User: What stands out at the binding site of this phage tail terminator-like protein from Chromobacterium?

Reply: A phenylalanine on one of its strands, offering an aromatic ring to the helices of a 91-residue minibinder. All structures and outcomes here come from a prediction model, and real binding may differ.

User: Here is the target: MAIRRALESRLLAWADARELPVAWEAVAFTPPAGAYLKVFLMPAEPVNMDLDSGIREYGLFQVSICTPSGVGPQQAESLADELRDVFAVDEVIGPVRISKTPYRSPGLPSDTHFIVPVTIRYSTI

And the starting binder: HHHEELKEQAQELIEEFLQIIRERRNGEPEQDAEEFLQKFIPLLEEVPDDSELAQLLLQGIDILFMVIQFGQYESAEKQIEEILEELEREH

This is the structural model for those sequences.
């Protein structure tokens, strides 16, 4: 709960500044013709560190950058580079730290959008 | 070597995923895809960040998300087959 809220709130601040619609997980969304983001959070099974440290929670927060197909990859790649700064490694976001540099995957074509997944790995402090 | 054990585990997971994708054409929901993703995440944590294996695991995770979020089973099947071909070339 707190992890999802922290990560999504950080993303929302960045997306709103760029007027990018966000398809939040489990929320009805109609993809626009223009660029948008799609998010998915996958928590891994928790790991106990020790009695004093509590439980280590970690996982993946994926942000897929979807830009109109047929115009080349540059908008999606530029947004992906910005996301790497928003979720830079070692950044503290609420209860978590970004544990690795976000991974930008090769772009994936679709009928309407070119999709660039960005995988953000996190771990509790 | 621990690295070669991780590579074999990754290959087995990716082959299992291909079977899941092929079976999901028959209308099963994403439950197995999310459960399957749970197997990838711990493995990714054990692999060196800049390794070719880490990149292949991340590509597999992207394909899982593509199935879960976009329902693109044919594209996913094609891409997972390319990953398996790349893993085989390293042997």
């Amino acid at each position: 709960m707190a992890i999802r809220r922290a990560l999504e709130s950080r993303l929302l601040a960045w997306a709103d500044a760029r007027e990018l619609p966000v398809a939040w997980e489990a929320v009805a969304f109609t993809p626009p013709a223009g660029a948008y983001l799609k998010v998915f959070l996958m928590p891994a099974e928790p790991v106990n560190m020790d009695l004093d440290s509590g439980i280590r929670e970690y996982g993946l927060f994926q942000v897929s950058i979807c830009t109109p197909s047929g115009v080349g990859p540059q908008q999606a790649e530029s947004l992906a580079d910005e996301l790497r700064d928003v979720f830079a490694v070692d950044e503290v976001i609420g209860p978590v730290r970004i544990s690795k540099t976000p991974y930008r995957s090769p772009g994936l074509p679709s009928d309407t959008h070119f999709i660039v997944p960005v995988t953000i790995r996190y771990s509790t402090i | 070597h621990h690295h070669e054990e991780l590579k074999e585990q990754a290959q087995e997971l990716i082959e299992e995923f291909l079977q899941i994708i092929r079976e999901r054409r028959n209308g099963e929901p994403e439950q197995d895809a999310e459960e399957f993703l749970q197997k990838f995440i711990p493995l990714l944590e054990e692999v060196p960040d800049d390794s070719e294996l880490a990149q292949l695991l991340l590509q597999g995770i992207d394909i899982l998300f593509m199935v879960i979020q976009f329902g693109q089973y044919e594209s996913a099947e094609k891409q997972i087959e390319e990953i398996l071909e790349e893993l085989e070339r390293e042997h």

What do D62N and F70H do in the first trial?

Reply: Binder D62 hydrogen-bonds to target Q62 and S105 and touches P117, while binder F70 lies against target K38, S64, C66 and I115. The pair leaves the ranking essentially unchanged, so the starting design stays. N62 adds a hydrogen bond to target T119, and H70 bonds to target S64 but leaves C66. Polar gains may offset lost packing.

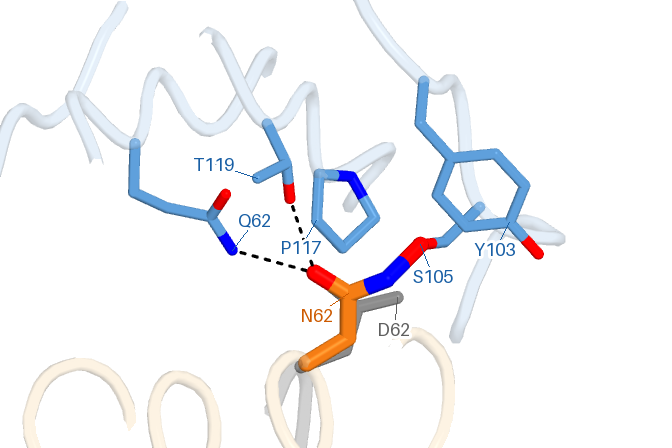
D62N near target Q62, S105 and T119, with the old side chain gray, the new one orange and target residues blue. Throughout, dashed lines are the polar contacts of just the one model drawn; the text follows the consensus of the predictions, so the two can differ.

User: What about E34K with F65I?

Reply: Binder E34 rests on target F40 and M42, and binder F65 on target F40, L60 and Q62. This design ranks higher and becomes the best design so far. K34 keeps target M42, and I65 keeps target F40 and Q62. A smaller hydrophobic residue may fit better, but neither substitution is tested alone.

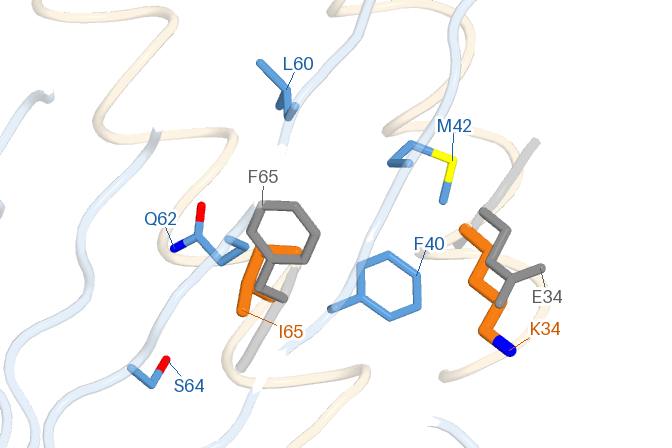
F65I and E34K beside target F40, M42, L60 and Q62.

User: And P42N with I61L?

Reply: Binder P42 grazes target Y58, and binder I61 packs against target L60. The predicted effect is negative, and both are dropped. N42 reaches target V47 and hydrogen-bonds to Y58, while L61 retains target L60. Binder E45 loses its salt bridge to target R56, a possible cost, though either substitution could be responsible.

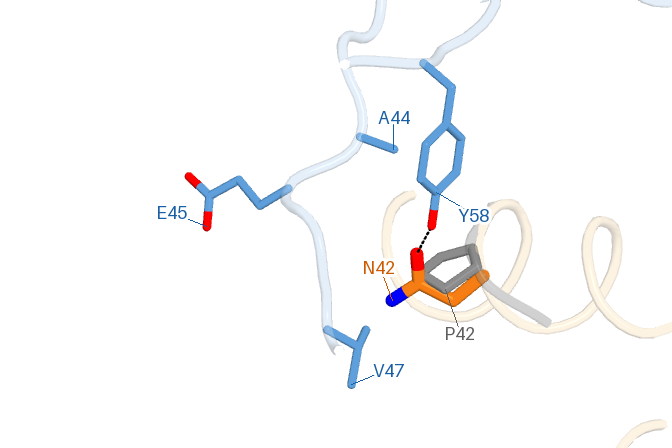
P42N near target V47 and Y58.

User: How does P42H fare with E45D?

Reply: Beside the lightly engaged proline, binder E45 forms salt bridges with target R56 and R121 and leans on Y58. The design ranks about level and is not kept. H42 hydrogen-bonds to the backbone of target E45, while the shorter D45 holds target R56 and Y58 but loses R121. These changes may cancel.

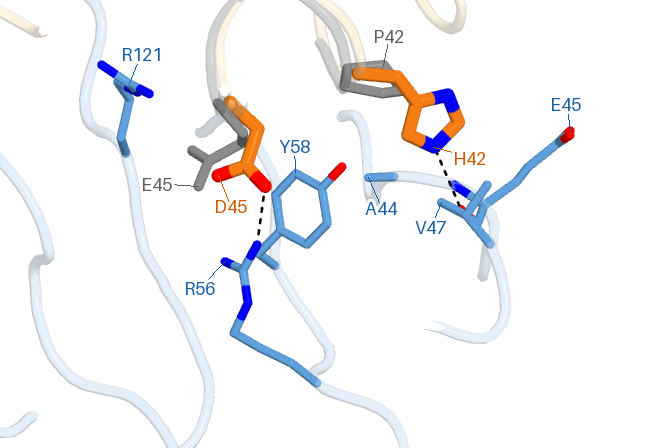
E45D and P42H near target E45, R56, Y58 and R121.

User: What happens with I41V and I65N?

Reply: Binder I41 sits among target M42, A44, Y58 and L60, and binder I65 meets target F40 and Q62. The pair underperforms in silico and is discarded. V41 trades target M42 for G59, and N65 hydrogen-bonds to target Q62 but leaves F40. Reduced hydrophobic packing is a plausible cause, at either position.

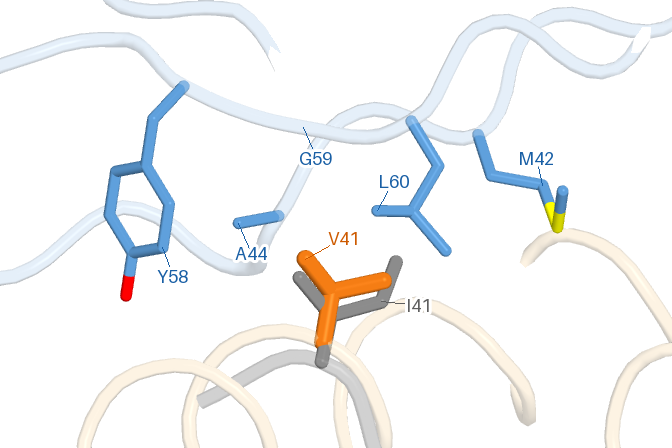
I41V among target M42, A44, Y58, G59 and L60.

User: And P42H by itself?

Reply: It replaces the binder proline that skims target Y58. The predicted effect is neutral, so proline stays. Histidine bonds to the backbone of target E45 and touches V47, yet these contacts bring no evident advantage here.

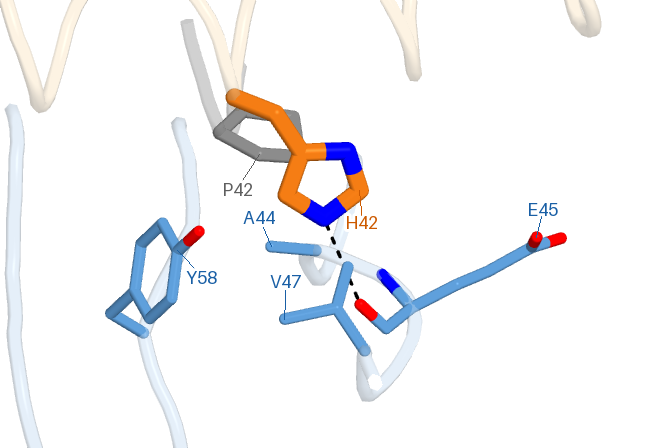
P42H near target E45, V47 and Y58.

User: What does I65T do?

Reply: Binder I65 contacts target F40 and Q62. With threonine the ranking holds steady, and isoleucine is retained. T65 gives up target F40 but hydrogen-bonds to Q62. That bond, with a branched shape resembling isoleucine's, may compensate.

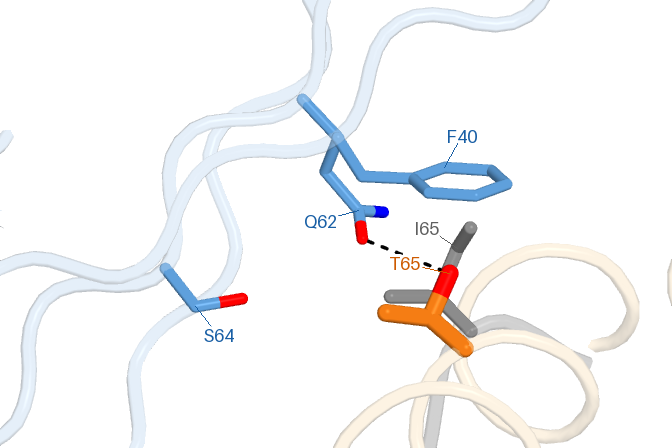
I65T beside target F40 and Q62.

User: How about I68M?

Reply: Binder I68 only brushes target F40 at this stage. The variant is an equivalent predicted binder and is set aside. Methionine packs more fully against the ring, apparently too little to matter in this design.

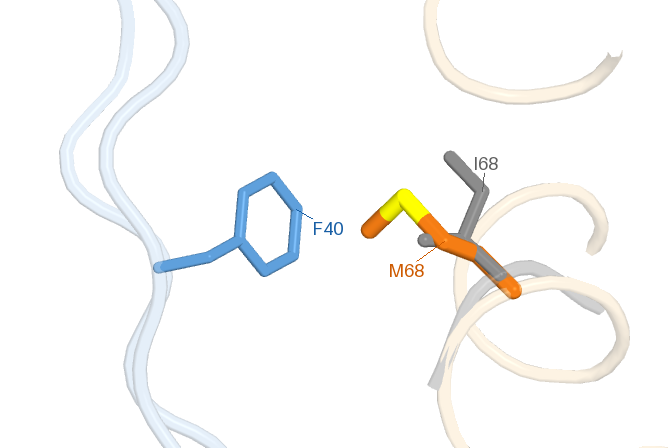
I68M beside target F40.

User: What about P42H together with D62A?

Reply: Binder P42 has little contact with target Y58, and binder D62 hydrogen-bonds to target S105. The combination is computed to be favorable and becomes the best design so far. H42 again engages target E45 and V47, and A62 settles on target P117. Binder Q59 and Q79 reach target P106 and L108, respectively, though binder I41 loses some packing. Since P42H alone is neutral, D62A probably matters, perhaps by removing a charge that is costly to bury.

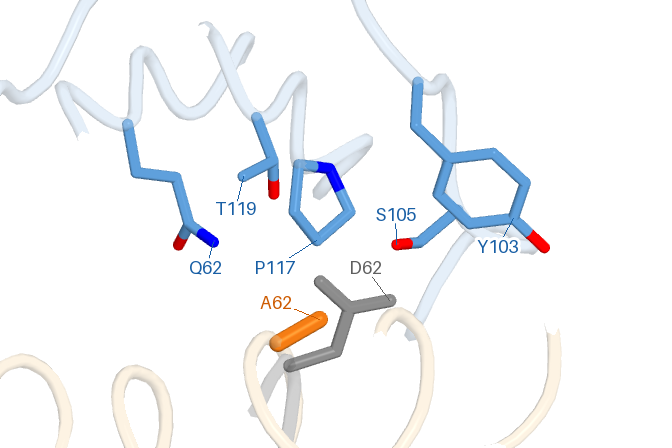
D62A near target Q62, S105 and P117.

User: What does D49S change?

Reply: Binder D49, in a loop, forms a salt bridge with target K100. The ranking barely moves, and aspartate stays. Serine still touches that lysine without pairing charges, suggesting the bridge contributes little.

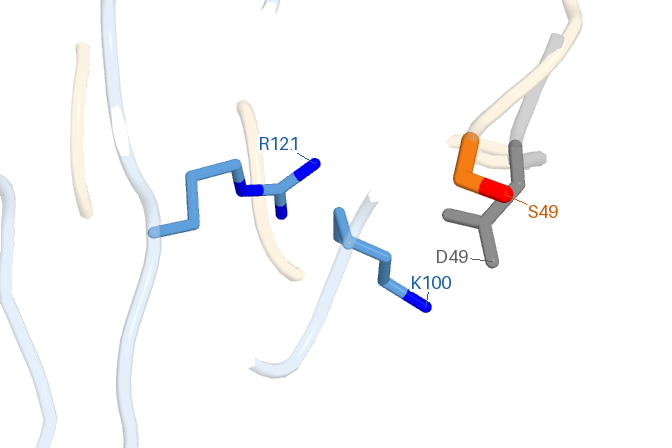
D49S near target K100.

User: And L58D?

Reply: Binder L58 lies against target Y103 and T119. The variant is a poorer predicted binder, so leucine remains. Aspartate keeps only target Y103, and the binder's contacts with target P106 and L108 through Q59 and Q79 disappear. A charge probably suits this aromatic surface badly.

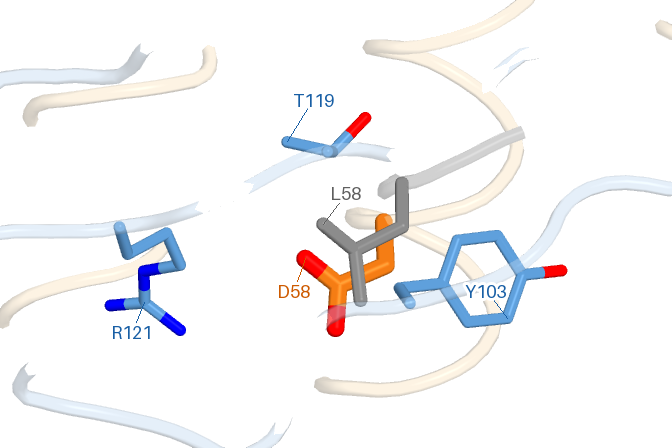
L58D beside target Y103 and T119.

User: How does E45I fare?

Reply: Binder E45 now touches target Y58 and pairs with R121. There is no appreciable predicted effect, and glutamate is retained. Isoleucine keeps the tyrosine contact without the salt bridge, so packing may be enough here.

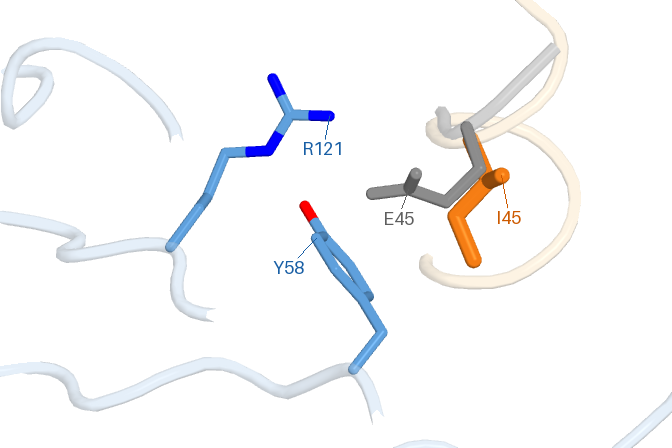
E45I near target Y58 and R121.

User: What about I68M on the current design?

Reply: Binder I68 now rests against target F40. This time methionine outperforms it in silico, giving the best design so far. M68 also contacts target F40, while binder Q72 gains target S110 and binder Q69 leaves F40. The contacts do not clearly explain the difference from the earlier trial, but H42 and A62 may alter how the binder sits.

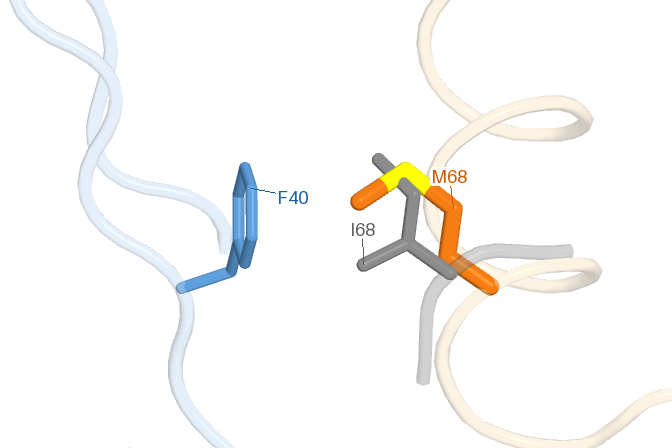
I68M next to target F40.

User: What if H42P restores the proline?

Reply: Binder H42 bonds to the backbone of target E45 and touches V47. The reversion ranks lower, so histidine stays. Proline loses both, only skimming target Y58, and binder K34 leaves target M42. Histidine thus seems useful in this background, although it is neutral in the earlier one.

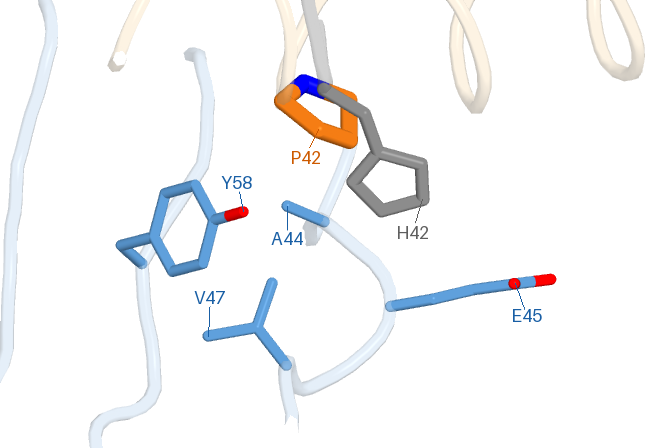
H42P near target E45, V47 and Y58.

User: And S75V?

Reply: Binder S75 is in faint contact with target L108 and P109. The two designs rank alike, and serine stays. Valine packs against target P109, but binder F70 and Q72 lose target S64 and S110, respectively, perhaps offsetting that gain.

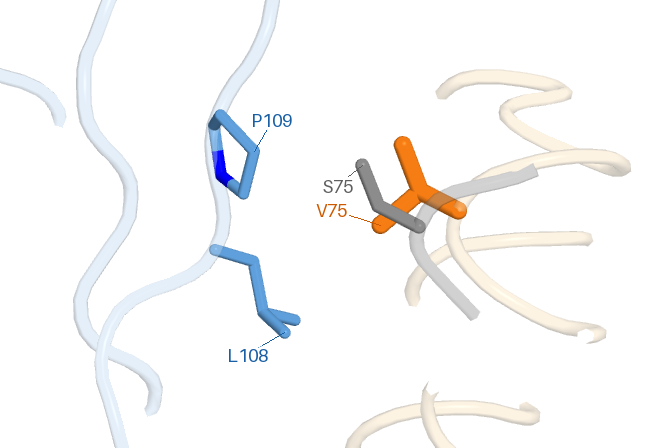
S75V beside target L108 and P109.

User: What does Q79R do?

Reply: Binder Q79 hydrogen-bonds to the backbone of target G107 and touches L108. The predicted effect is positive, making this the best design so far. Arginine keeps the bond but leaves target L108. Meanwhile, the backbone of binder A62 bonds to target Q62, and binder Q69 regains target F40. The benefit may come from this wider resettling.

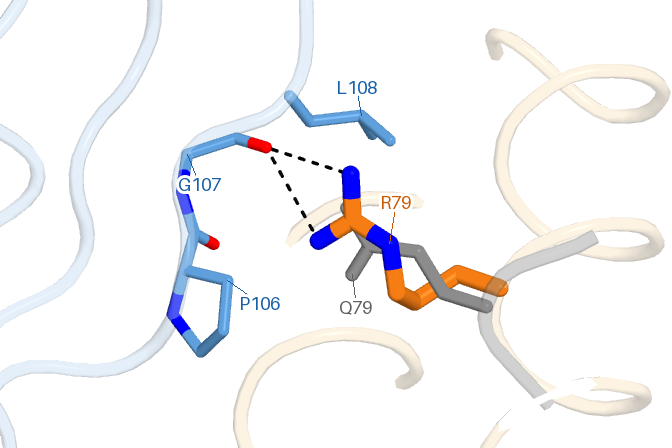
Q79R near target G107 and L108.

User: And I65Q?

Reply: Binder I65 still meets target F40 and Q62. The substitution is computed to be unfavorable, and isoleucine stays. Glutamine keeps both and adds target M42, but binder L37 loses target F40, binder M66 loses target P117, and binder A62 loses its backbone hydrogen bond. A longer polar side chain may unsettle its neighbors in a way compact threonine does not.

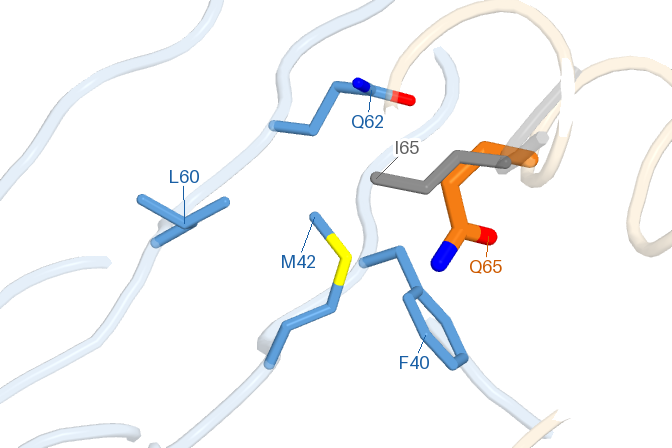
I65Q among target F40, M42, L60 and Q62.

User: Which design is best overall?

Reply: The one carrying E34K, P42H, D62A, F65I, I68M and Q79R. It ranks far higher than the start, and its interface is predicted with confidence.

Its sequence is: HHHEELKEQAQELIEEFLQIIRERRNGEPEQDAKEFLQKFIHLLEEVPDDSELAQLLLQGIAILIMVMQFGQYESAEKRIEEILEELEREH

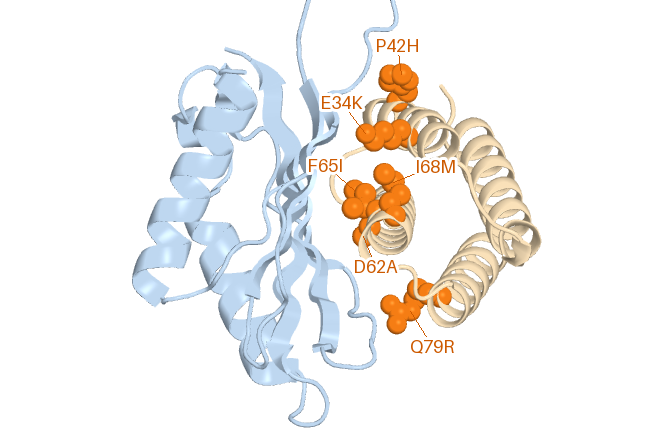
The final complex, with the target pale blue, the binder pale orange and side chains that differ from the start as orange spheres.

User: So what does this target want from a binder?

Reply: The predictions favor hydrophobic cover over target F40, M42 and L60, supplied by binder L37, I41, I61, I65 and M68. Binder position 65 seems to suit a compact, branched side chain. Binder L58 serves target Y103 and T119, and binder F70 covers target K38, C66 and I115. Alanine at binder 62, facing target P117, is favored alongside histidine at 42. That histidine and arginine at binder 79 hydrogen-bond to the target backbone at E45 and G107, respectively.

The salt bridges from binder positions 45 and 49 each appear dispensable. The predictions argue against aspartate at binder 58, glutamine at 65 and a return to proline at 42 in the improved design. They also disfavor the pairs I41V with I65N and P42N with I61L.